# A three-helix minibinder on a bacterial ParB/Sulfiredoxin domain

The binder covered a broad surface of this bacterial ParB/Sulfiredoxin domain-containing protein: a proline-containing loop, acidic side chains on neighbouring strands and loops, and the face of a helix near the C-terminus.

Target sequence: MLKLIEITKIRPNNWFINREKLDKVRKALERGTELPPVLVTEIDAELALIDGHSRAFAAFERGETHVLAEILDIDKIEGSRALYEHIHREGSNIGVNTIADLASRIVEPDEHRRLWIGYCESWLDENEREQLRASEKARNTS

Starting binder, 77 residues: QRRRRFYRERAAAMLQRQYRLFKELGLSDEDFKEYLDILGFDPKYVRFDDDDRLVIDLGRAISSSKDFSDYFFSLQN

Backbone model:
């Protein structure tokens, strides 16, 4: 489902913006290039931005109030549902609640890899270990 | 390795979904190529067929990338 959504009503699901990609998005928008709609899902009755943080932020800083979004059920979105839900719920603890909050989180590509990609991979590794440990405990309790 | 194959397959599916939606909106292949450049894919390994399908060799398109996870999380921009 495609819908124009107020940028202020979308919660980030990525805590950092790669500056190099943002610059490319800025230039594309200045040239009038059409970019894909952002991807949004509902988590805990709130709208979560799954893909398109640089596009949404660039639109926000240009003074735009809305972004075209594709809204999908989380079960149809590629990736880890558990990770998306974790990131969504953790945002308030780290002060990332709105697209505007990303203004202080624009980082260089190597920092983005270390801070964001590394975080996501570590969380996924730990989550997998937790699931294996829980499964083994369930088998051993009777 | 399992996670790298997972990222490759998921990235391909996400890009294909985005491209189909892009074409349904009547938008140009030229603009989608610029979008792929923003994401860091080498456009030499991308073509658009007559069935509105994106044909991409992810192995070659991301061969200059240090990590497949970069491609998976680049689709979150």
């Amino acid at each position: 489902m495609l819908k124009l959504i107020e940028i202020t009503k979308i919660r980030p699901n990525n805590w950092f913006i790669n500056r190099e990609k943002l610059d490319k998005v800025r230039k594309a928008l200045e040239r009038g290039t059409e970019l894909p709609p952002v991807l949004v899902t509902e988590i805990d009755a709130e709208l979560a931005l799954i893909d398109g943080h640089s596009r949404a932020f660039a639109a926000f800083e240009r003074g735009e109030t809305h972004v075209l979004a594709e809204i999908l059920d989380i079960d149809k979105i590629e990736g880890s549902r558990a990770l998306y839900e974790h990131i969504h719920r953790e945002g308030s603890n780290i002060g990332v609640n709105t697209i505007a909050d990303l203004a202080s989180r624009i980082v260089e590509p190597d920092e983005h890899r270390r801070l964001w990609i590394g975080y996501c991979e570590s969380w996924l590794d730990e989550n997998e270990r937790e699931q294996l440990r829980a499964s083994e405990k369930a088998r051993n309790t009777s | 390795q399992r996670r790298r194959r997972f990222y490759r397959e998921r990235a391909a599916a996400m890009l294909q979904r985005q491209y189909r939606l892009f074409k349904e909106l009547g938008l140009s292949d030229e603009d989608f190529k610029e979008y792929l450049d923003i994401l860091g894919f080498d456009p030499k390994y991308v073509r658009f067929d007559d069935d509105d399908r994106l044909v991409i060799d992810l192995g070659r398109a991301i061969s200059s990338s240090k990590d497949f996870s970069d491609y998976f999380f680049s689709l979150q921009n």

All structures were predicted, and changes in binding came from a model's assessment of those interfaces, not from measurement. Each mutant was compared with the parent, the best design up to that point. Mutations always refer to the binder.

## Helix 1 and its neighbours

Phe22Leu + Asp31Ile + Phe73Leu was expected to reduce affinity greatly. Phe22 had covered target Glu34, Leu35 and Pro36, whereas leucine only grazed Pro36. Ile31 lost the aspartate's hydrogen bond to the backbone of target Glu34. Leu73 still lay against target Ile117 and Cys120, so the weakened grip on the proline loop seemed the likelier cause.

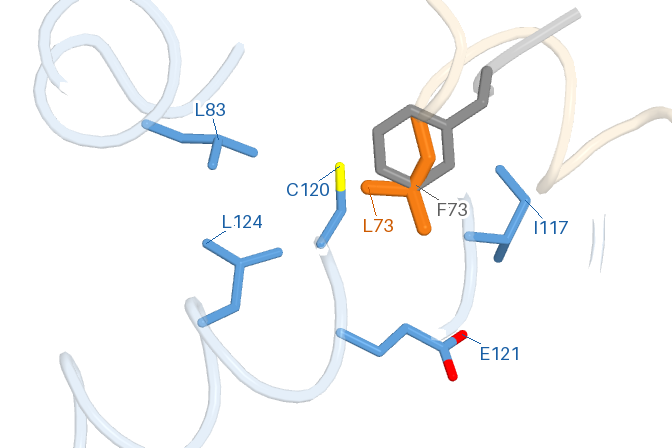
Phe73Leu near target Ile117 and Cys120, with the old side chain gray, the new one orange and target residues blue. Throughout, dashed lines are the polar contacts of just the one model drawn; the text follows the consensus of the predictions, so the two can differ.

For Arg10Gln + Met14Arg + Leu21Ile, computed binding went up. Met14 had simply rested against target Glu78; arginine formed a salt bridge with it, reached target Asp51 and hydrogen-bonded to target Tyr84. Gln10 added a bond to the target's Gly79 backbone, and Ile21 kept the leucine's contacts. A cation plausibly suited this acidic patch, though no mutation was tested alone. This mutant became the parent.

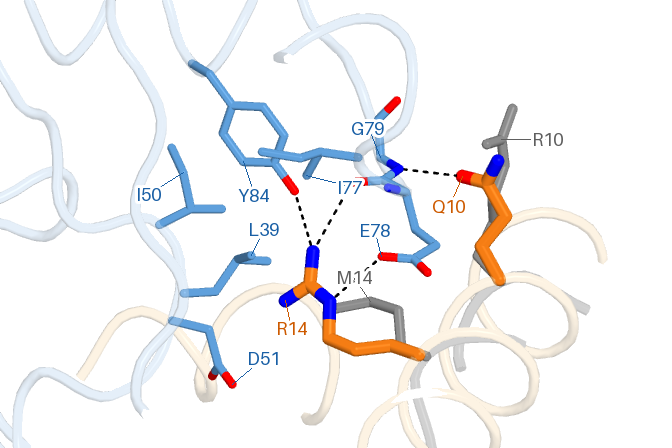
Met14Arg and Arg10Gln beside target Asp51, Glu78, Gly79 and Tyr84.

## Helix 3 and the C-terminus

Phe68Pro + Phe73Leu + Leu75Met left predicted affinity about the same. Position 68 had no persistent contact either way, and position 75 stayed marginal. Leu73 gave up the ring's reach to target Glu121 and Leu124 but retained Ile117 and Cys120, which apparently sufficed. The parent was kept.

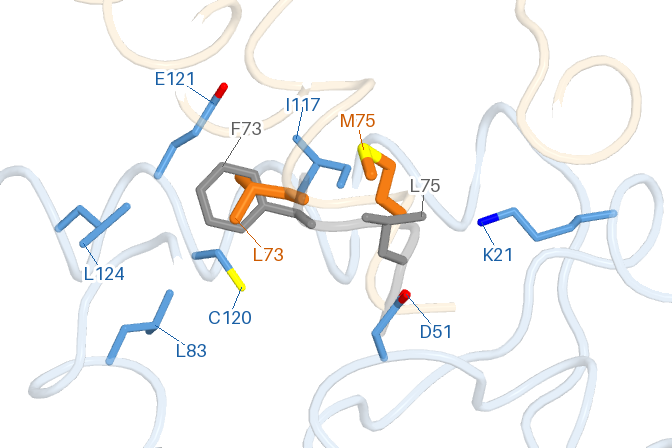
Phe73Leu and Leu75Met with target Lys21, Asp51, Ile117 and Cys120.

Asp67Asn + Asp70Glu + Phe73Leu + Gln76Asn was superior by the score. Asn67 bonded to target Glu121, where aspartate had made no lasting contact. Glu70 preserved the salt bridge to target Arg113 and added a main-chain bond to Glu121. Asn76 settled against target Ile50, gaining hydrogen bonds to Tyr84 and the Gly52 backbone, while Leu73 held its hydrophobic partners. The richer polar network may explain the gain, and all four mutations were carried forward.

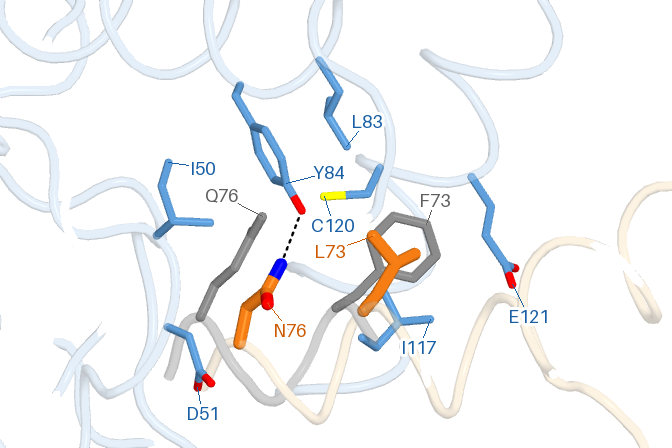
Gln76Asn and Phe73Leu with target Ile50, Tyr84, Ile117 and Cys120.

Gln18Glu + Glu34Asp + Glu70Lys + Asn77Asp made no appreciable difference to computed binding and was not adopted. Glu18 lost a hydrogen bond to target Asp51, and both it and Asp77 put negative charge near that residue. However, Asp77 still bonded to target His53 and Ser54, Asp34 kept the salt bridge to target Arg31, and Lys70 exchanged target Arg113 for Asp125. Gains and losses may have cancelled.

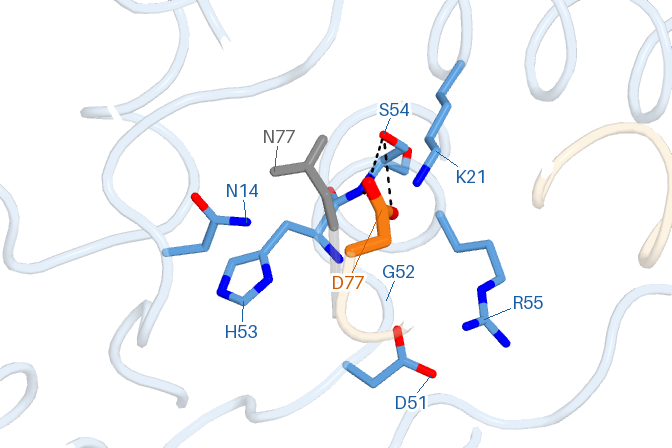
Asn77Asp among target Asp51, Gly52, His53 and Ser54.

## The helix 2 edge and the flanks of helix 3

The predicted effect of Glu34Asp + Glu70Trp + Phe72His was negative. Asp34 again held target Arg31 and Thr33, but Trp70 abandoned the Arg113 salt bridge and found no stable partner. His72 left target Glu78 and Gly79 for Lys21, His112 and Ile117. Since Glu34Asp had just been tolerated in other company, suspicion fell on helix 3.

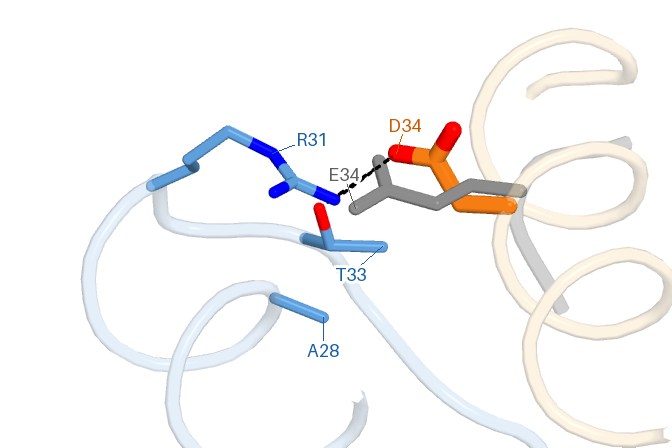
Glu34Asp beside target Ala28, Arg31 and Thr33.

Asp31Ile + Glu34Gln + Leu73Phe + Asn77Val lowered computed binding. Asn77 had hydrogen-bonded to target Asn14, His112 and several backbone groups; valine lay instead among target Leu83, Tyr84, Trp116 and Cys120. Neutral Gln34 lost the Arg31 salt bridge, Ile31 lost its bond to the target backbone, and Phe73 retained only target Ile117. New hydrophobic contact apparently did not repay the polar losses.

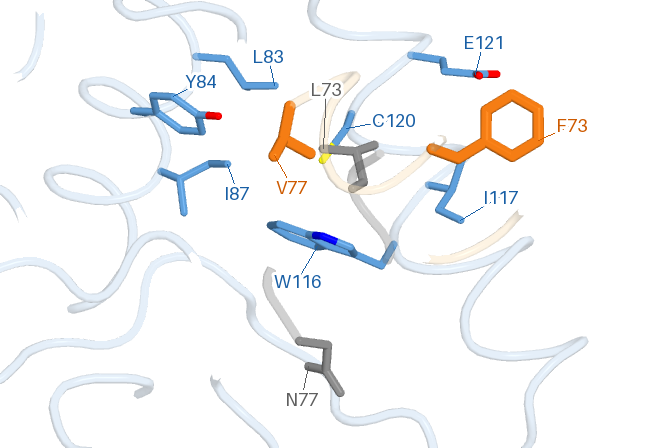
Asn77Val and Leu73Phe near target Leu83, Tyr84, Trp116 and Ile117, with the old binder laid onto the new pose.

Leu25Ile + Glu34Tyr + Phe72Ser + Ser74Ala was inferior by the score. Ile25 withdrew from target Pro37 and only brushed Leu2. Tyr34 traded the Arg31 salt bridge for a bond to the target's Lys24 backbone. Ser72 no longer covered target Glu78 and Gly79, and position 74 moved its main-chain bond from target Lys21 to Tyr84. Lost packing and lost charge pairing could both have mattered.

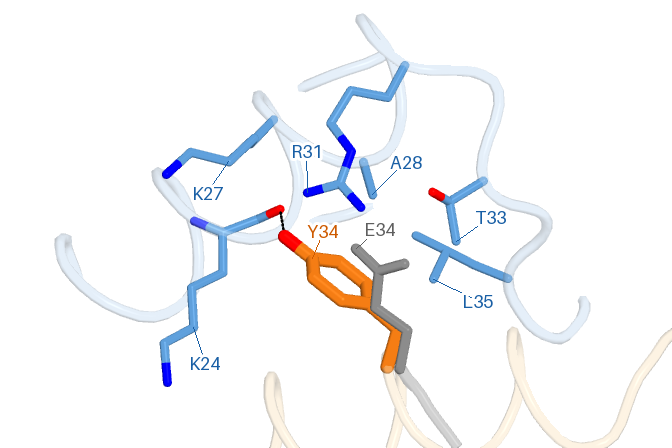
Glu34Tyr with target Lys24, Ala28, Arg31 and Thr33.

Tyr7Val + Arg17Gln + Glu70Gln + Ser74Glu was expected to reduce affinity. Arg17 had paired with target Glu70 and Glu78, but glutamine managed only a hydrogen bond to the former. The binder's Gln70 lost target Arg113, Glu74 made glancing contacts, and position 7 had been peripheral anyway. Arg14 also lost its usual salt bridges, suggesting a wider disturbance at the acidic patch.

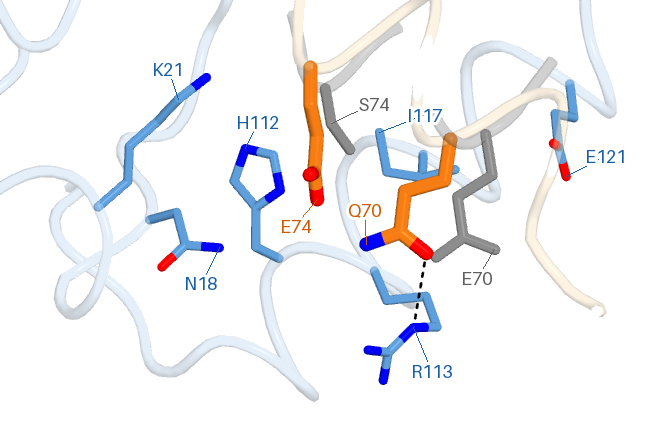
Glu70Gln and Ser74Glu near target Lys21, Arg113, Ile117 and Glu121.

With Leu25Met + Leu27Phe + Asn76Gln, computed binding went down. Met25 kept the old contacts and added target Leu68, while Phe27 still met target Glu34. Gln76, a methylene longer than asparagine, lost the bonds to target Gly52, His53 and Tyr84 and merely leaned on the tyrosine. That pointed to a preference for the shorter amide.

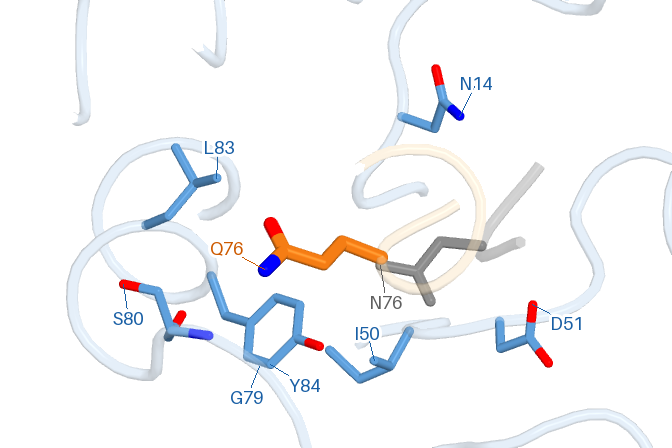
Asn76Gln near target Ile50, Asp51 and Tyr84.

## The acidic patch

Phe6Leu + Arg14Leu + Arg17Met had a strongly negative predicted effect. Position 6 remained marginal. Leu14 and Met17 both touched target Leu39, and Met17 kept Leu72, but the arginines' salt bridges to target Asp51, Glu70 and Glu78 vanished. Hydrophobic side chains probably left those carboxylates poorly compensated.

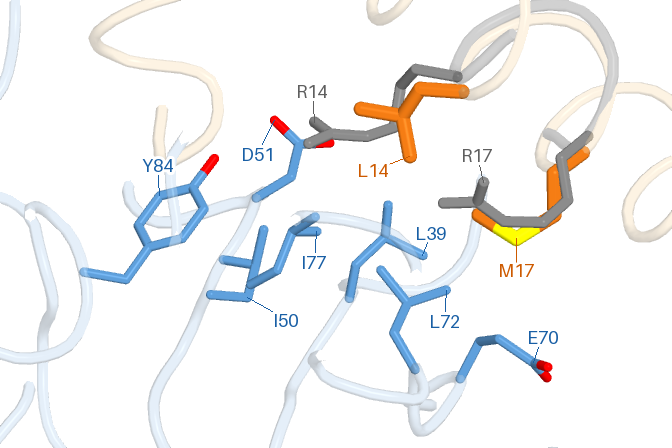
Arg14Leu and Arg17Met with target Leu39, Asp51, Glu70 and Leu72.

Arg17Lys + Glu34Ile + Ser69Ala + Leu73Val was expected to weaken binding. Lys17 still paired with target Glu78 but lost target Glu70 and Leu72. Ile34 could not form the Arg31 salt bridge, nor Ala69 the serine's bond to target Glu121. Val73 retained the leucine's partners, so the polar losses looked more important.

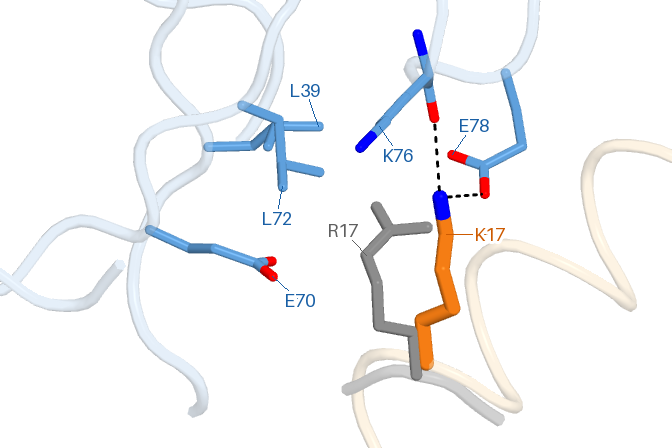
Arg17Lys among target Glu70, Leu72, Lys76 and Glu78.

Computed binding also fell for Arg14Lys + Asp31Glu + Asn67Asp + Phe72Glu. Lys14 kept the salt bridge to target Asp51 but not to Glu78, perhaps because an amine spans less than a guanidinium. Glu31 preserved its bond to the target backbone, and Glu72 lost the ring's contacts. Asp67 switched from target Glu121 to Arg113, which the binder's Glu70 relinquished.

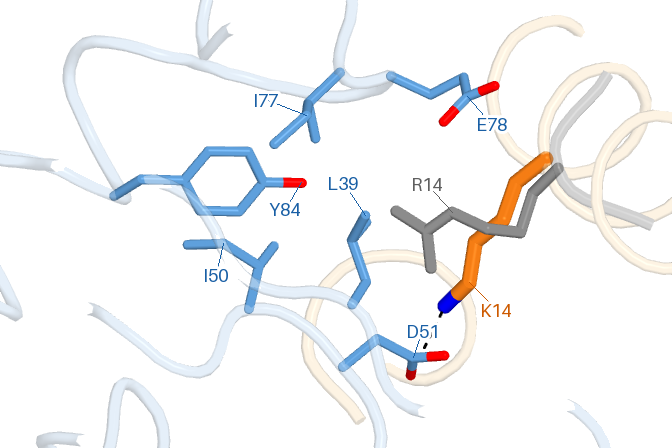
Arg14Lys beside target Leu39, Asp51 and Glu78.

## Around the proline loop

Ile21Asn + Asp31His + Tyr35Phe + Ile38Gln proved inferior by the score. Asn21 hydrogen-bonded to target Glu70 but lost Leu2, and Gln38 kept only Lys24 of the target's Lys21, Lys24 and Val25. Phe35 lacked the hydroxyl for bonding to target Arg55, and His31 disengaged. Polar replacements seemed to erode the hydrophobic contacts flanking the loop.

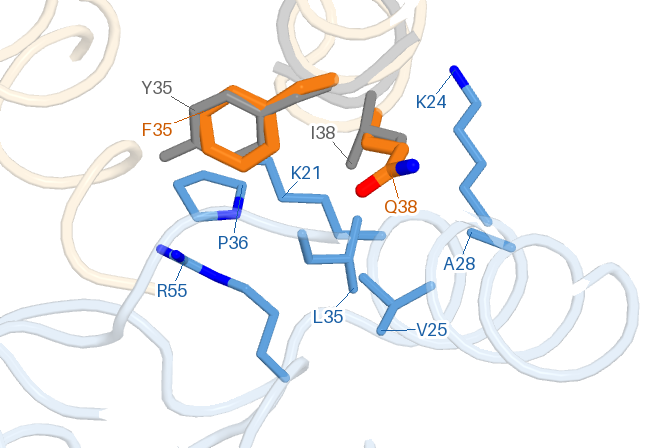
Ile38Gln and Tyr35Phe with target Lys24, Val25, Pro36 and Arg55.

The predicted effect of Gln18Arg + Leu25Ala + Glu34Leu + Glu70Asp was negative. Arg18 left target Asp51 for target Glu70 and the Pro37 backbone, and the binder's Asp70 kept Arg113 but lost Ile117. Ala25 no longer reached target Leu2 or Pro37, and Leu34 gave up Arg31. The new arginine contacts apparently could not offset these losses.

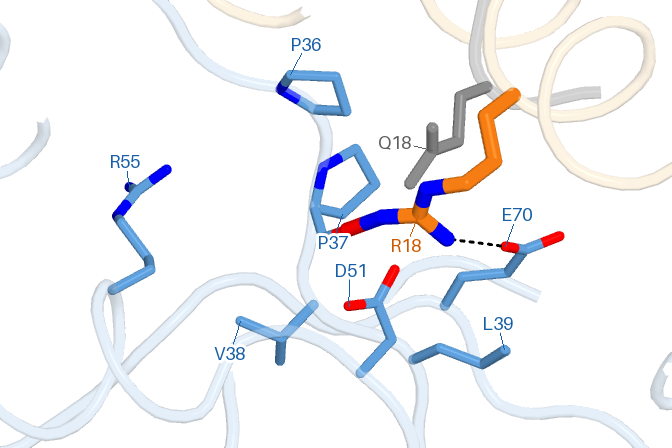
Gln18Arg near target Pro37, Asp51 and Glu70.

## The centre of the interface

Arg14Asn + Asp31Trp + Glu70Gln + Leu75Tyr reduced predicted affinity. The binder shifted on the target, with Asn14 scarcely reaching Glu78 and Gln70 bonding to Asn18 instead of Arg113. Trp31 stayed against the loop without its hydrogen bond, and position 75 lost its main-chain bond to target Lys21. Removing charged anchors from separate helices may have permitted the movement.

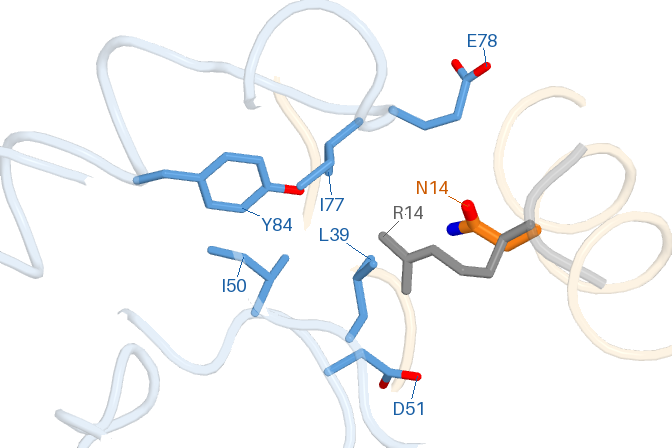
Arg14Asn near target Leu39, Asp51 and Glu78.

For Arg17Val + Glu34Leu + Asn76Arg, computed binding dropped sharply. The complex could not be placed reliably, so no new contacts could explain the result. The mutations removed side chains that had paired with target Glu70, Glu78 and Arg31, and put a long cation where a compact amide had fitted.

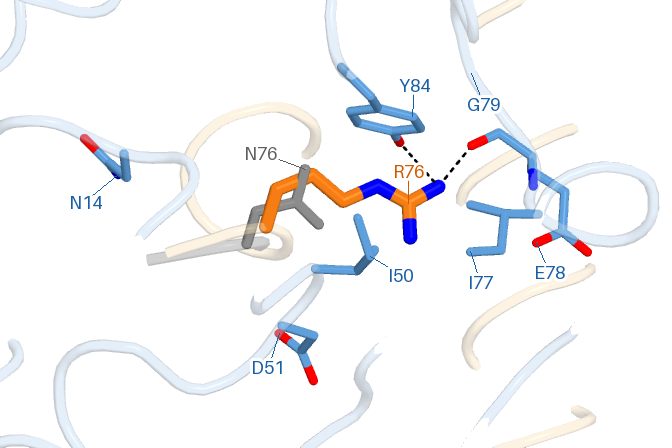
Asn76Arg with target Ile50, Asp51, Glu78 and Tyr84.

Tyr35Asn + Phe72Tyr + Asn77Tyr was far inferior by the score. Asn35 bonded to the target's Glu34 backbone but lost Arg55, and Tyr72 had no consistent partner. Like valine earlier, Tyr77 exchanged the terminal hydrogen-bond network for contact with target Leu83 and Tyr84, again suggesting that this position favored a small polar residue.

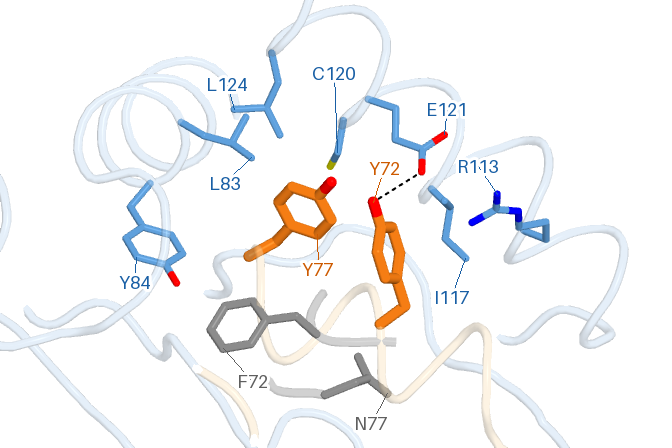
Asn77Tyr and Phe72Tyr near target Leu83, Tyr84 and Ile117, with the old binder laid onto the new pose.

## What the surface asks of a binder

The best design was the start plus Arg10Gln + Met14Arg + Leu21Ile + Asp67Asn + Asp70Glu + Phe73Leu + Gln76Asn. It had a confidently predicted interface and was expected to enhance affinity over the starting binder.

Final sequence: QRRRRFYREQAAARLQRQYRIFKELGLSDEDFKEYLDILGFDPKYVRFDDDDRLVIDLGRAISSSKNFSEYFLSLNN

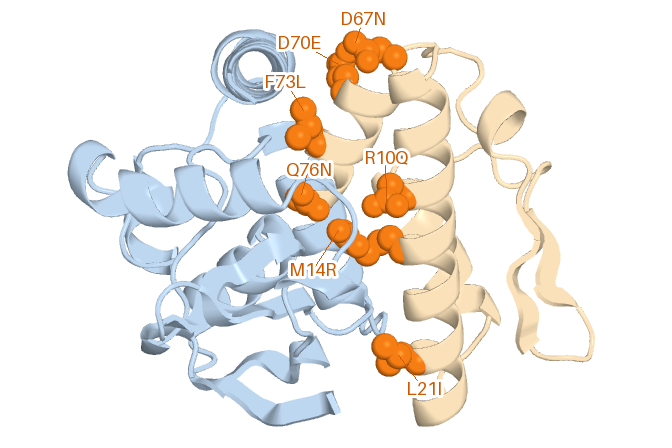
The final complex, with the target pale blue, the binder pale orange and side chains that differ from the start as orange spheres.

Because mutations came in groups, individual preferences remained inferences. The predictions favored arginines at binder positions 14 and 17, facing target Asp51, Glu70 and Glu78. Around the proline loop they favored hydrophobic bulk at binder positions 21, 22, 25 and 38, with Tyr35 bonding to target Arg55, Asp31 to the loop backbone, and an acid at 34 pairing with target Arg31.

On helix 3 they favored Phe72, a hydrophobe such as leucine at 73, and polar partners for target Glu121 at 67 and 69. Glutamate at 70 suited target Arg113, although lysine found an alternative partner. The tail fared best with asparagines at 76 and 77, with aspartate tolerated at 77. The changes to avoid, by these predictions, were neutralizing the salt bridges, trimming the hydrophobes over the proline loop, and putting bulky or nonpolar side chains in the hydrogen-bonded tail.